# Tuning a minibinder against a phosphomevalonate dehydratase small subunit-like domain

The target is a bacterial phosphomevalonate dehydratase small subunit-like domain-containing protein.

Target sequence: MGRKIKGRGAVGGIAKGFAMVSEETIQGWSGIDEETGLIMEIGHPFEGKSIIGSILIISGGKGSNGWSCHFHAAKMSGKAPAGMVFPKIDSRTGVAAVVTGVPTVTDLEENVFELVKTGDYVLVNGDEGYIEILESGEEANG

Starting binder: NRIILAYQIELAFLYLSHLFSKGAGEVFPEISPEDITDEVLSDFLSRNGIYSFRDMIRFLRRNIRRFPQYRRIFETSIEVARQMLEFLRRNQ

Here is the predicted structure of the unmutated complex.
Amino acid sequence: MGRKIKGRGAVGGIAKGFAMVSEETIQGWSGIDEETGLIMEIGHPFEGKSIIGSILIISGGKGSNGWSCHFHAAKMSGKAPAGMVFPKIDSRTGVAAVVTGVPTVTDLEENVFELVKTGDYVLVNGDEGYIEILESGEEANG
Amino acid sequence: NRIILAYQIELAFLYLSHLFSKGAGEVFPEISPEDITDEVLSDFLSRNGIYSFRDMIRFLRRNIRRFPQYRRIFETSIEVARQMLEFLRRNQ
């Protein structure tokens, strides 16, 4: 089912990828290995998993300033997500979106954490301000 | 306003962190990379007369003249500051 979830385009462009969905934000310091693209945060749902080429869907930026630095470093190393989705955007996620330049959608009109699961194949349209579930992970197995 | 200040603080942190990661800490020898707090960042912006993203761009261009060996670092930060102006205009 190609469900669209409307929001606002924060950074333009169109990207597709497998979704990585968590209401938990990613720890900035020591949470991402910028050389490998792996999440190193102990206890995080994505621990040991790669963000490279993903559609990263997380609650937003919390914690210390400089959170965006880790996404910048990942982008410079070729290890960034292909696109990002934040239900709401703030200074941390906004700077991260700008410095990576990846298509980003925010201000979603529906609760994305209820509608999209890790493993779904998702399109992010930052030009028109929506995301679309192209293929459910469940259907990919069936 | 407070929203713009929060974005400027995050960008200042990114700028300083990027600069230190490239071994260019001599640009601001008074700042310790281990102790970059909101207060340090706010003071940094104030001391350097940075109250807008246009001020940030002017500041970064001055650093190119002072430290031409780090030109690429400053040019990257200038482009980010320009993109932040566009981002805020689009997202307000």

All structures and binding effects here are computed, not measured, and may be mistaken.

## Step 1

Does Tyr7Phe with Asn63Ala give the target a stronger partner than the starting binder?

Prediction: No, an equivalent one, so the start remains the current lead. Tyr7, in the binder's first helix, hydrogen-bonds to the backbone of target Asp90 and rests against Asp90, Ser91 and Gly94. Phenylalanine keeps the packing without the bond, suggesting that the hydroxyl is dispensable. Binder position 63 makes no lasting target contact either way.

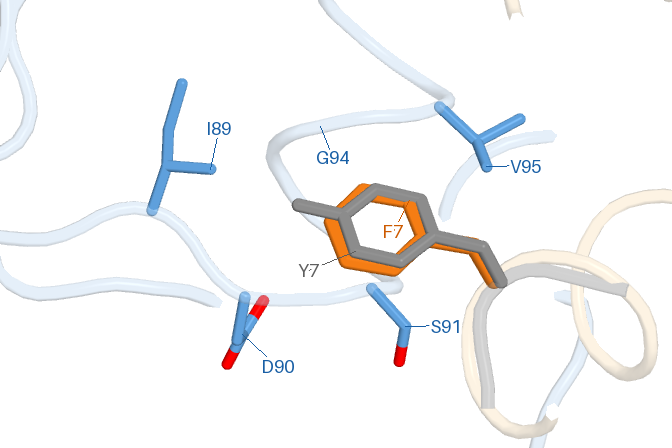
Tyr7Phe near target Asp90, Ser91 and Gly94, with the old side chain gray, the new one orange and target residues blue. These views use one predicted model apiece and draw its polar contacts as dashes; the text counts only contacts that most of the models share.

## Step 2

Is Tyr7His with Gln83Glu a gain, a loss or neutral for binding?

Prediction: A loss. The variant has no reliable placement on the target. Histidine's smaller, more polar ring may pack less well, or the new charge may sit poorly by target Val98, which binder Gln83 grazes.

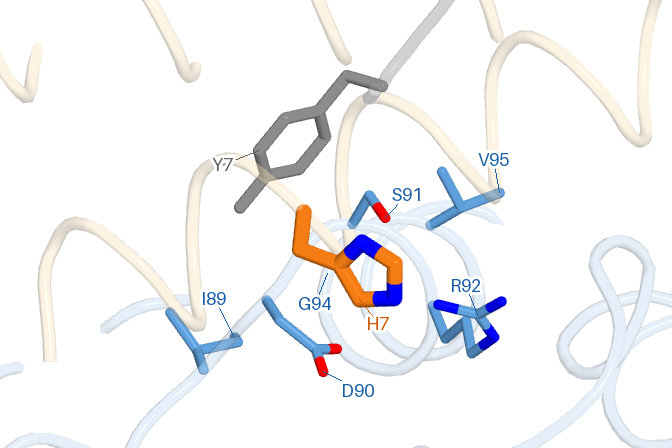
Tyr7His, overlaid on the earlier pose, near target Asp90 and Ser91.

## Step 3

Do Tyr7Met and Glu10Thr strengthen or weaken the complex?

Prediction: They weaken it. In the lead, binder Glu10 hydrogen-bonds to the backbone of target Gly66, Trp67 and Ser68, and to the Ser68 side chain. Short, uncharged threonine probably cannot do the same, but the pose is uncertain and Tyr7's ring is also gone.

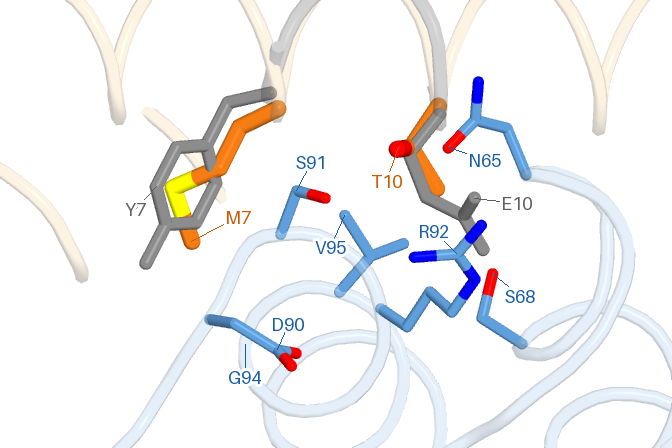
Glu10Thr and Tyr7Met near target Ser68, Asp90 and Ser91.

## Step 4

Does the Leu14Thr, Asp38Lys variant bind more tightly or more loosely than the current lead?

Prediction: More tightly, and both mutations carry forward. Binder Leu14 lies against target Cys69, His72 and Val99. Threonine gives up Val99 but hydrogen-bonds to Ser68 and the Cys69 backbone, plausibly suiting this partly polar patch. Binder Lys38 loses aspartate's hydrogen bond to target Asn65. The two effects cannot be separated.

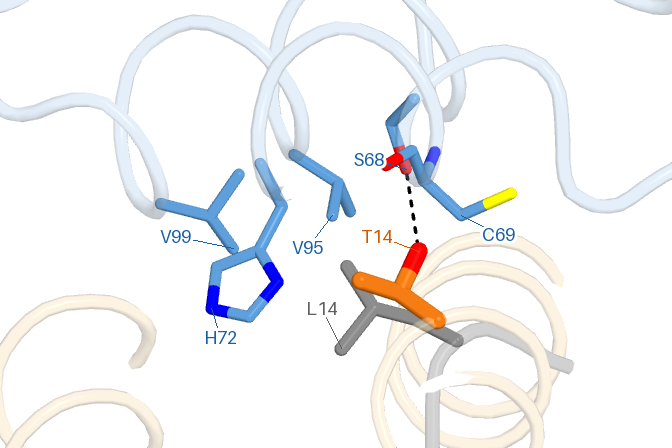
Leu14Thr near target Ser68, Cys69 and His72.

## Step 5

Does Ile36Leu give the target a stronger partner?

Prediction: Yes, and this variant becomes the lead. Neither side chain at this binder loop position holds a target contact. Binder Phe13 regains packing against target Cys69, lost in the previous step, so the benefit may be indirect.

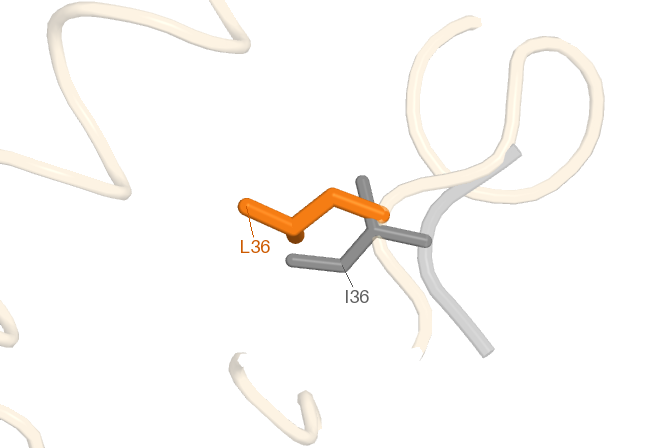
Ile36Leu, with no target residue close enough to draw.

## Step 6

Would you label Ala6Val with Lys38Arg a gain, a loss or neutral?

Prediction: A loss. Before and after, binder position 6 only brushes target Ser91, and position 38 only brushes target Asn65. The contacts do not explain this result.

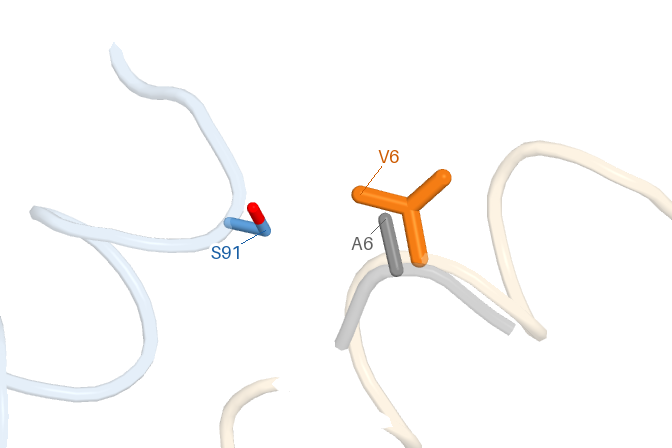
Ala6Val beside target Ser91.

## Step 7

Do Tyr7Phe and Leu41Glu strengthen or weaken the complex?

Prediction: They weaken it greatly. No dependable pose emerges. Since Tyr7Phe is tolerated in step 1, suspicion falls on Leu41Glu. Leu41, in the binder's second helix, hardly reaches target Asn65, so a charge there may instead disturb the binder's own packing.

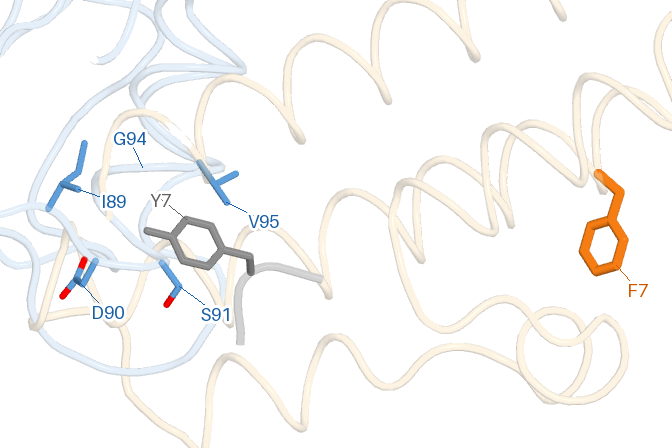
Tyr7Phe, overlaid on the earlier pose, near target Asp90 and Gly94.

## Step 8

With Glu10Arg and Met84Gln, is binding tighter or looser?

Prediction: Far looser. The binder's placement becomes uncertain. Backbone NH groups suit a carboxylate, and arginine's side chain cannot accept their hydrogen bonds. Glutamine also brings polarity to where Met84, in the binder's fourth helix, covers target Val95 and Val98. Either could hurt.

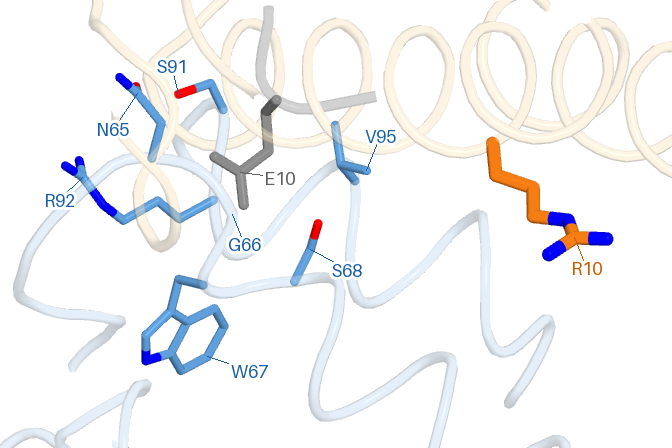
Glu10Arg, overlaid on the earlier pose, near target Gly66, Trp67 and Ser68.

## Step 9

Do Tyr7Ser and Glu10Gln make a stronger partner?

Prediction: No, a much weaker one. It finds no convincing pose. Glutamine keeps glutamate's length, hinting that charge matters near target Ser68, though serine simultaneously removes the ring lying against target Ser91 and Gly94.

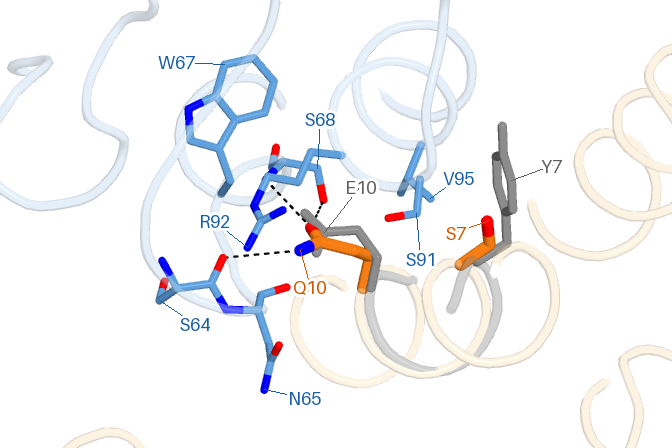
Glu10Gln and Tyr7Ser near target Trp67, Ser68 and Ser91.

## Step 10

Is Glu10Ser with Arg90Val a gain, a loss or neutral?

Prediction: A large loss. The bound arrangement is unclear. Serine is probably too short to replace binder Glu10's hydrogen bonds, and valine cannot reproduce the bond from binder Arg90 to the backbone of target Gly9.

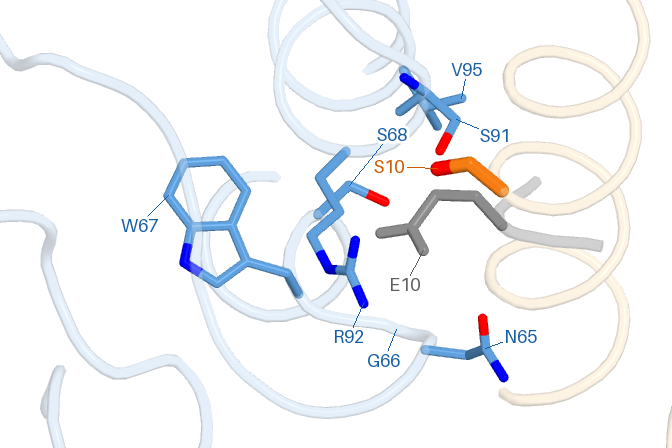
Glu10Ser, overlaid on the earlier pose, near target Gly66 and Ser68.

## Step 11

Do Glu10Val and Gln83Tyr strengthen or weaken the complex?

Prediction: They weaken it sharply. There is no trustworthy pose, but valine's side chain cannot hydrogen-bond, and tyrosine adds bulk near target Val98. Every variant lacking binder Glu10 fares worse, which implicates that residue, although each carries a second mutation.

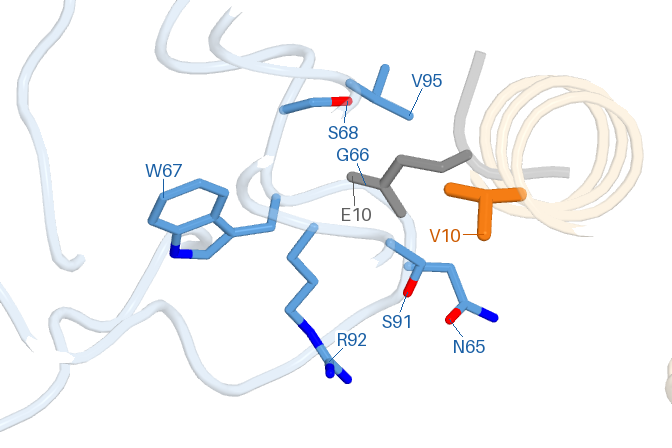
Glu10Val near target Gly66, Ser68 and Arg92.

## Step 12

Does the Thr14Phe, Phe87Gln variant bind more tightly or more loosely?

Prediction: Much more loosely. It cannot be placed with confidence. A ring at binder position 14 may crowd target Ser68, Cys69 and His72. Polar glutamine, meanwhile, seems a poor substitute for binder Phe87 in the hydrophobic patch formed by target Ala10, Ile89, Gly94 and Val98.

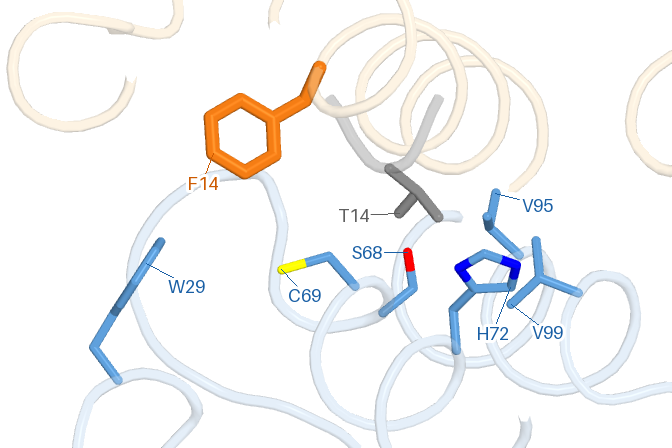
Thr14Phe, overlaid on the earlier pose, near target Cys69 and His72.

## Step 13

Does Thr14Glu give the target a stronger partner?

Prediction: No, a weaker one. Glutamate hydrogen-bonds to target Ser68 and His72, but the bond to the Cys69 backbone disappears. Binder Ile9, Leu11 and His18 also lose packing against target Asn65, Val95 and His72, respectively. Accommodating a long, charged side chain apparently costs more than it returns.

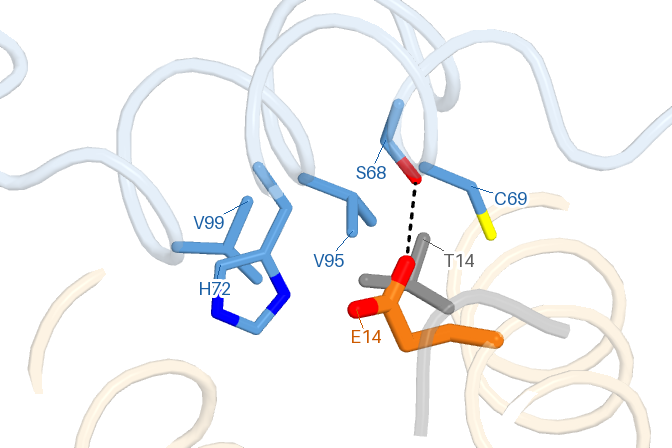
Thr14Glu near target Ser68, His72 and Val99.

## Step 14

Would you label Phe87Ile a gain, a loss or neutral?

Prediction: A loss. Isoleucine only skims target Ala10, Gly94 and Val98 and no longer reaches Ile89. New packing by binder Val80 and Gln83 does not compensate. This single mutation suggests that the patch needs the ring's reach as well as its hydrophobicity.

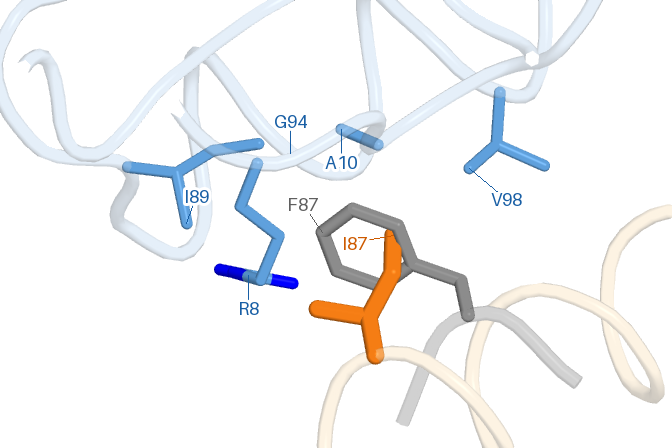
Phe87Ile near target Ala10, Ile89 and Val98.

## Step 15

Do Phe13Arg and Lys38Asp strengthen or weaken the complex?

Prediction: They strengthen it, and both join the lead. Binder Arg13 keeps phenylalanine's packing against target Asn65 and Gly66 but loses Trp29 and Cys69. Binder Asp38, the starting residue again, makes no lasting contact, and Glu10 lets go of target Gly66. Arginine may suit this polar loop, but the contacts alone do not explain the improvement.

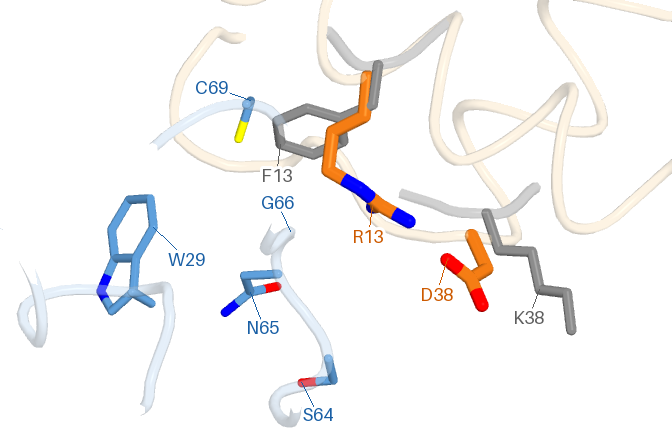
Phe13Arg and Lys38Asp with target Trp29, Asn65 and Gly66.

## Step 16

With Phe87Met and Asn91Trp, is binding tighter or looser?

Prediction: Looser. Methionine retains target Ala10, Gly94 and Val98 but misses Ile89. Tryptophan reaches Ile89, yet sacrifices asparagine's hydrogen bond to target Arg8 and its contact with Ala10. Either mutation could be responsible.

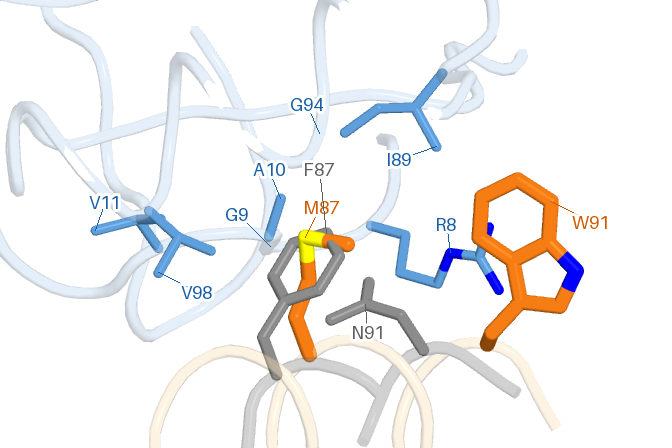
Phe87Met and Asn91Trp near target Arg8, Ala10 and Ile89.

## Step 17

Do Leu11Phe and Val80Tyr make a stronger partner?

Prediction: Yes, and both are kept. Binder Val80 scarcely reaches the target, whereas tyrosine lies against target His72 and Val99, hydrogen-bonding to His72 and the Val99 backbone. Binder Phe11 touches target Val95 less than leucine does. The new contacts center on Tyr80, though neither mutation is tested alone.

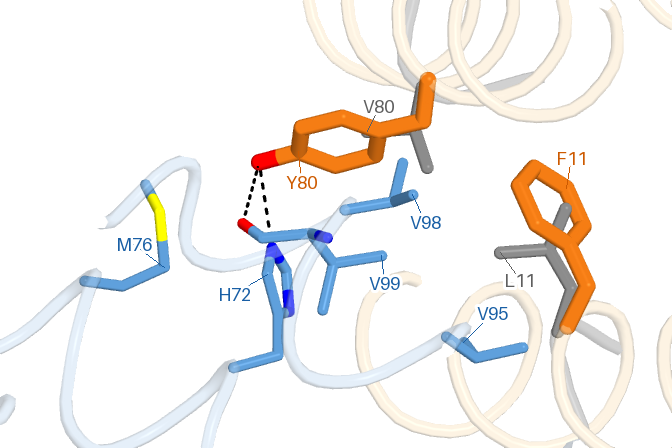
Val80Tyr and Leu11Phe near target His72, Val95 and Val99.

## Step 18

Is Thr14Val with Gln83Arg a gain, a loss or neutral?

Prediction: A gain, and both carry forward. In the lead entering this step, binder Thr14 no longer hydrogen-bonds to the target. Similarly shaped valine keeps its packing against target Cys69, His72 and Val99 and adds Ser68. Binder Arg83 rests on target Val98 and bonds to its backbone, where glutamine makes only glancing contact. Both may contribute.

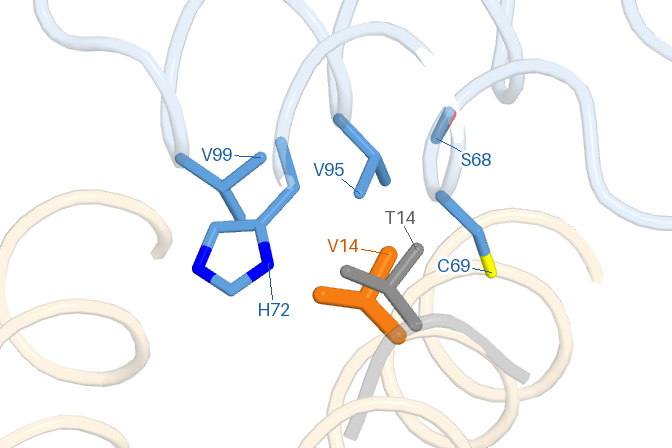
Thr14Val near target Ser68, Cys69, His72 and Val99.

## Step 19

Do Arg13Thr and Met84Phe strengthen or weaken the complex?

Prediction: They weaken it. In the current lead, binder Arg13 hydrogen-bonds to target Asn65, which threonine does not. Phenylalanine covers target Val95 and Val98 as methionine does, but binder Val14 loses target Val99. These losses may outweigh binder Glu10's renewed bonds to the backbone of target Gly66 and Trp67.

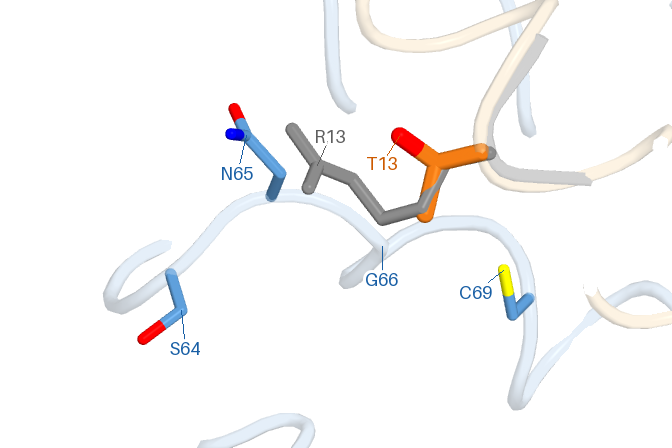
Arg13Thr near target Asn65, Gly66 and Cys69.

## What this target wants from a binder

The best design comes from step 18 and is predicted to bind far better than the start, with a confidently modelled interface. It carries Leu11Phe, Phe13Arg, Leu14Val, Ile36Leu, Val80Tyr and Gln83Arg.

Final binder: NRIILAYQIEFARVYLSHLFSKGAGEVFPEISPEDLTDEVLSDFLSRNGIYSFRDMIRFLRRNIRRFPQYRRIFETSIEYARRMLEFLRRNQ

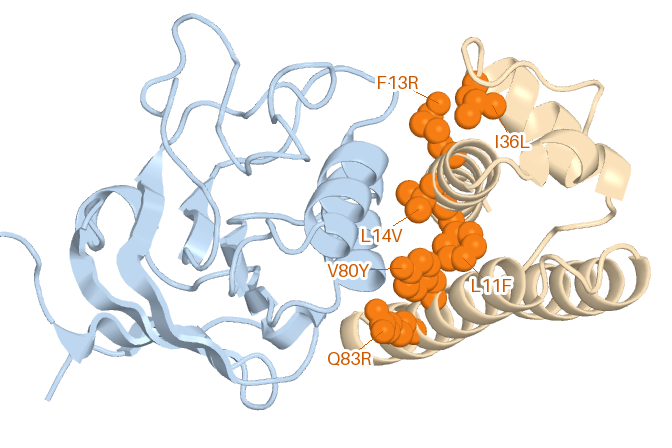
The final complex, with the target pale blue, the binder pale orange and side chains that differ from the start as orange spheres.

On the binder's first helix, the predictions favor tyrosine or phenylalanine at 7 against target Asp90 and Ser91, glutamate at 10 bonding to target Ser68, and a small branched residue at 14 against target Cys69 and His72. Arginine at 13 appears to suit target Asn65.

On the fourth helix, they favor phenylalanine at 87 and methionine at 84 over the hydrophobic surface around target Val98. Tyrosine at 80 and arginine at 83, each introduced alongside another mutation, add hydrogen bonds at its edge. Away from the interface, leucine is preferred to isoleucine at 36.

The predictions argue against replacing binder Glu10, trading away Phe87's ring, or putting a long or charged residue at 14, and, more tentatively, against a charge at 41.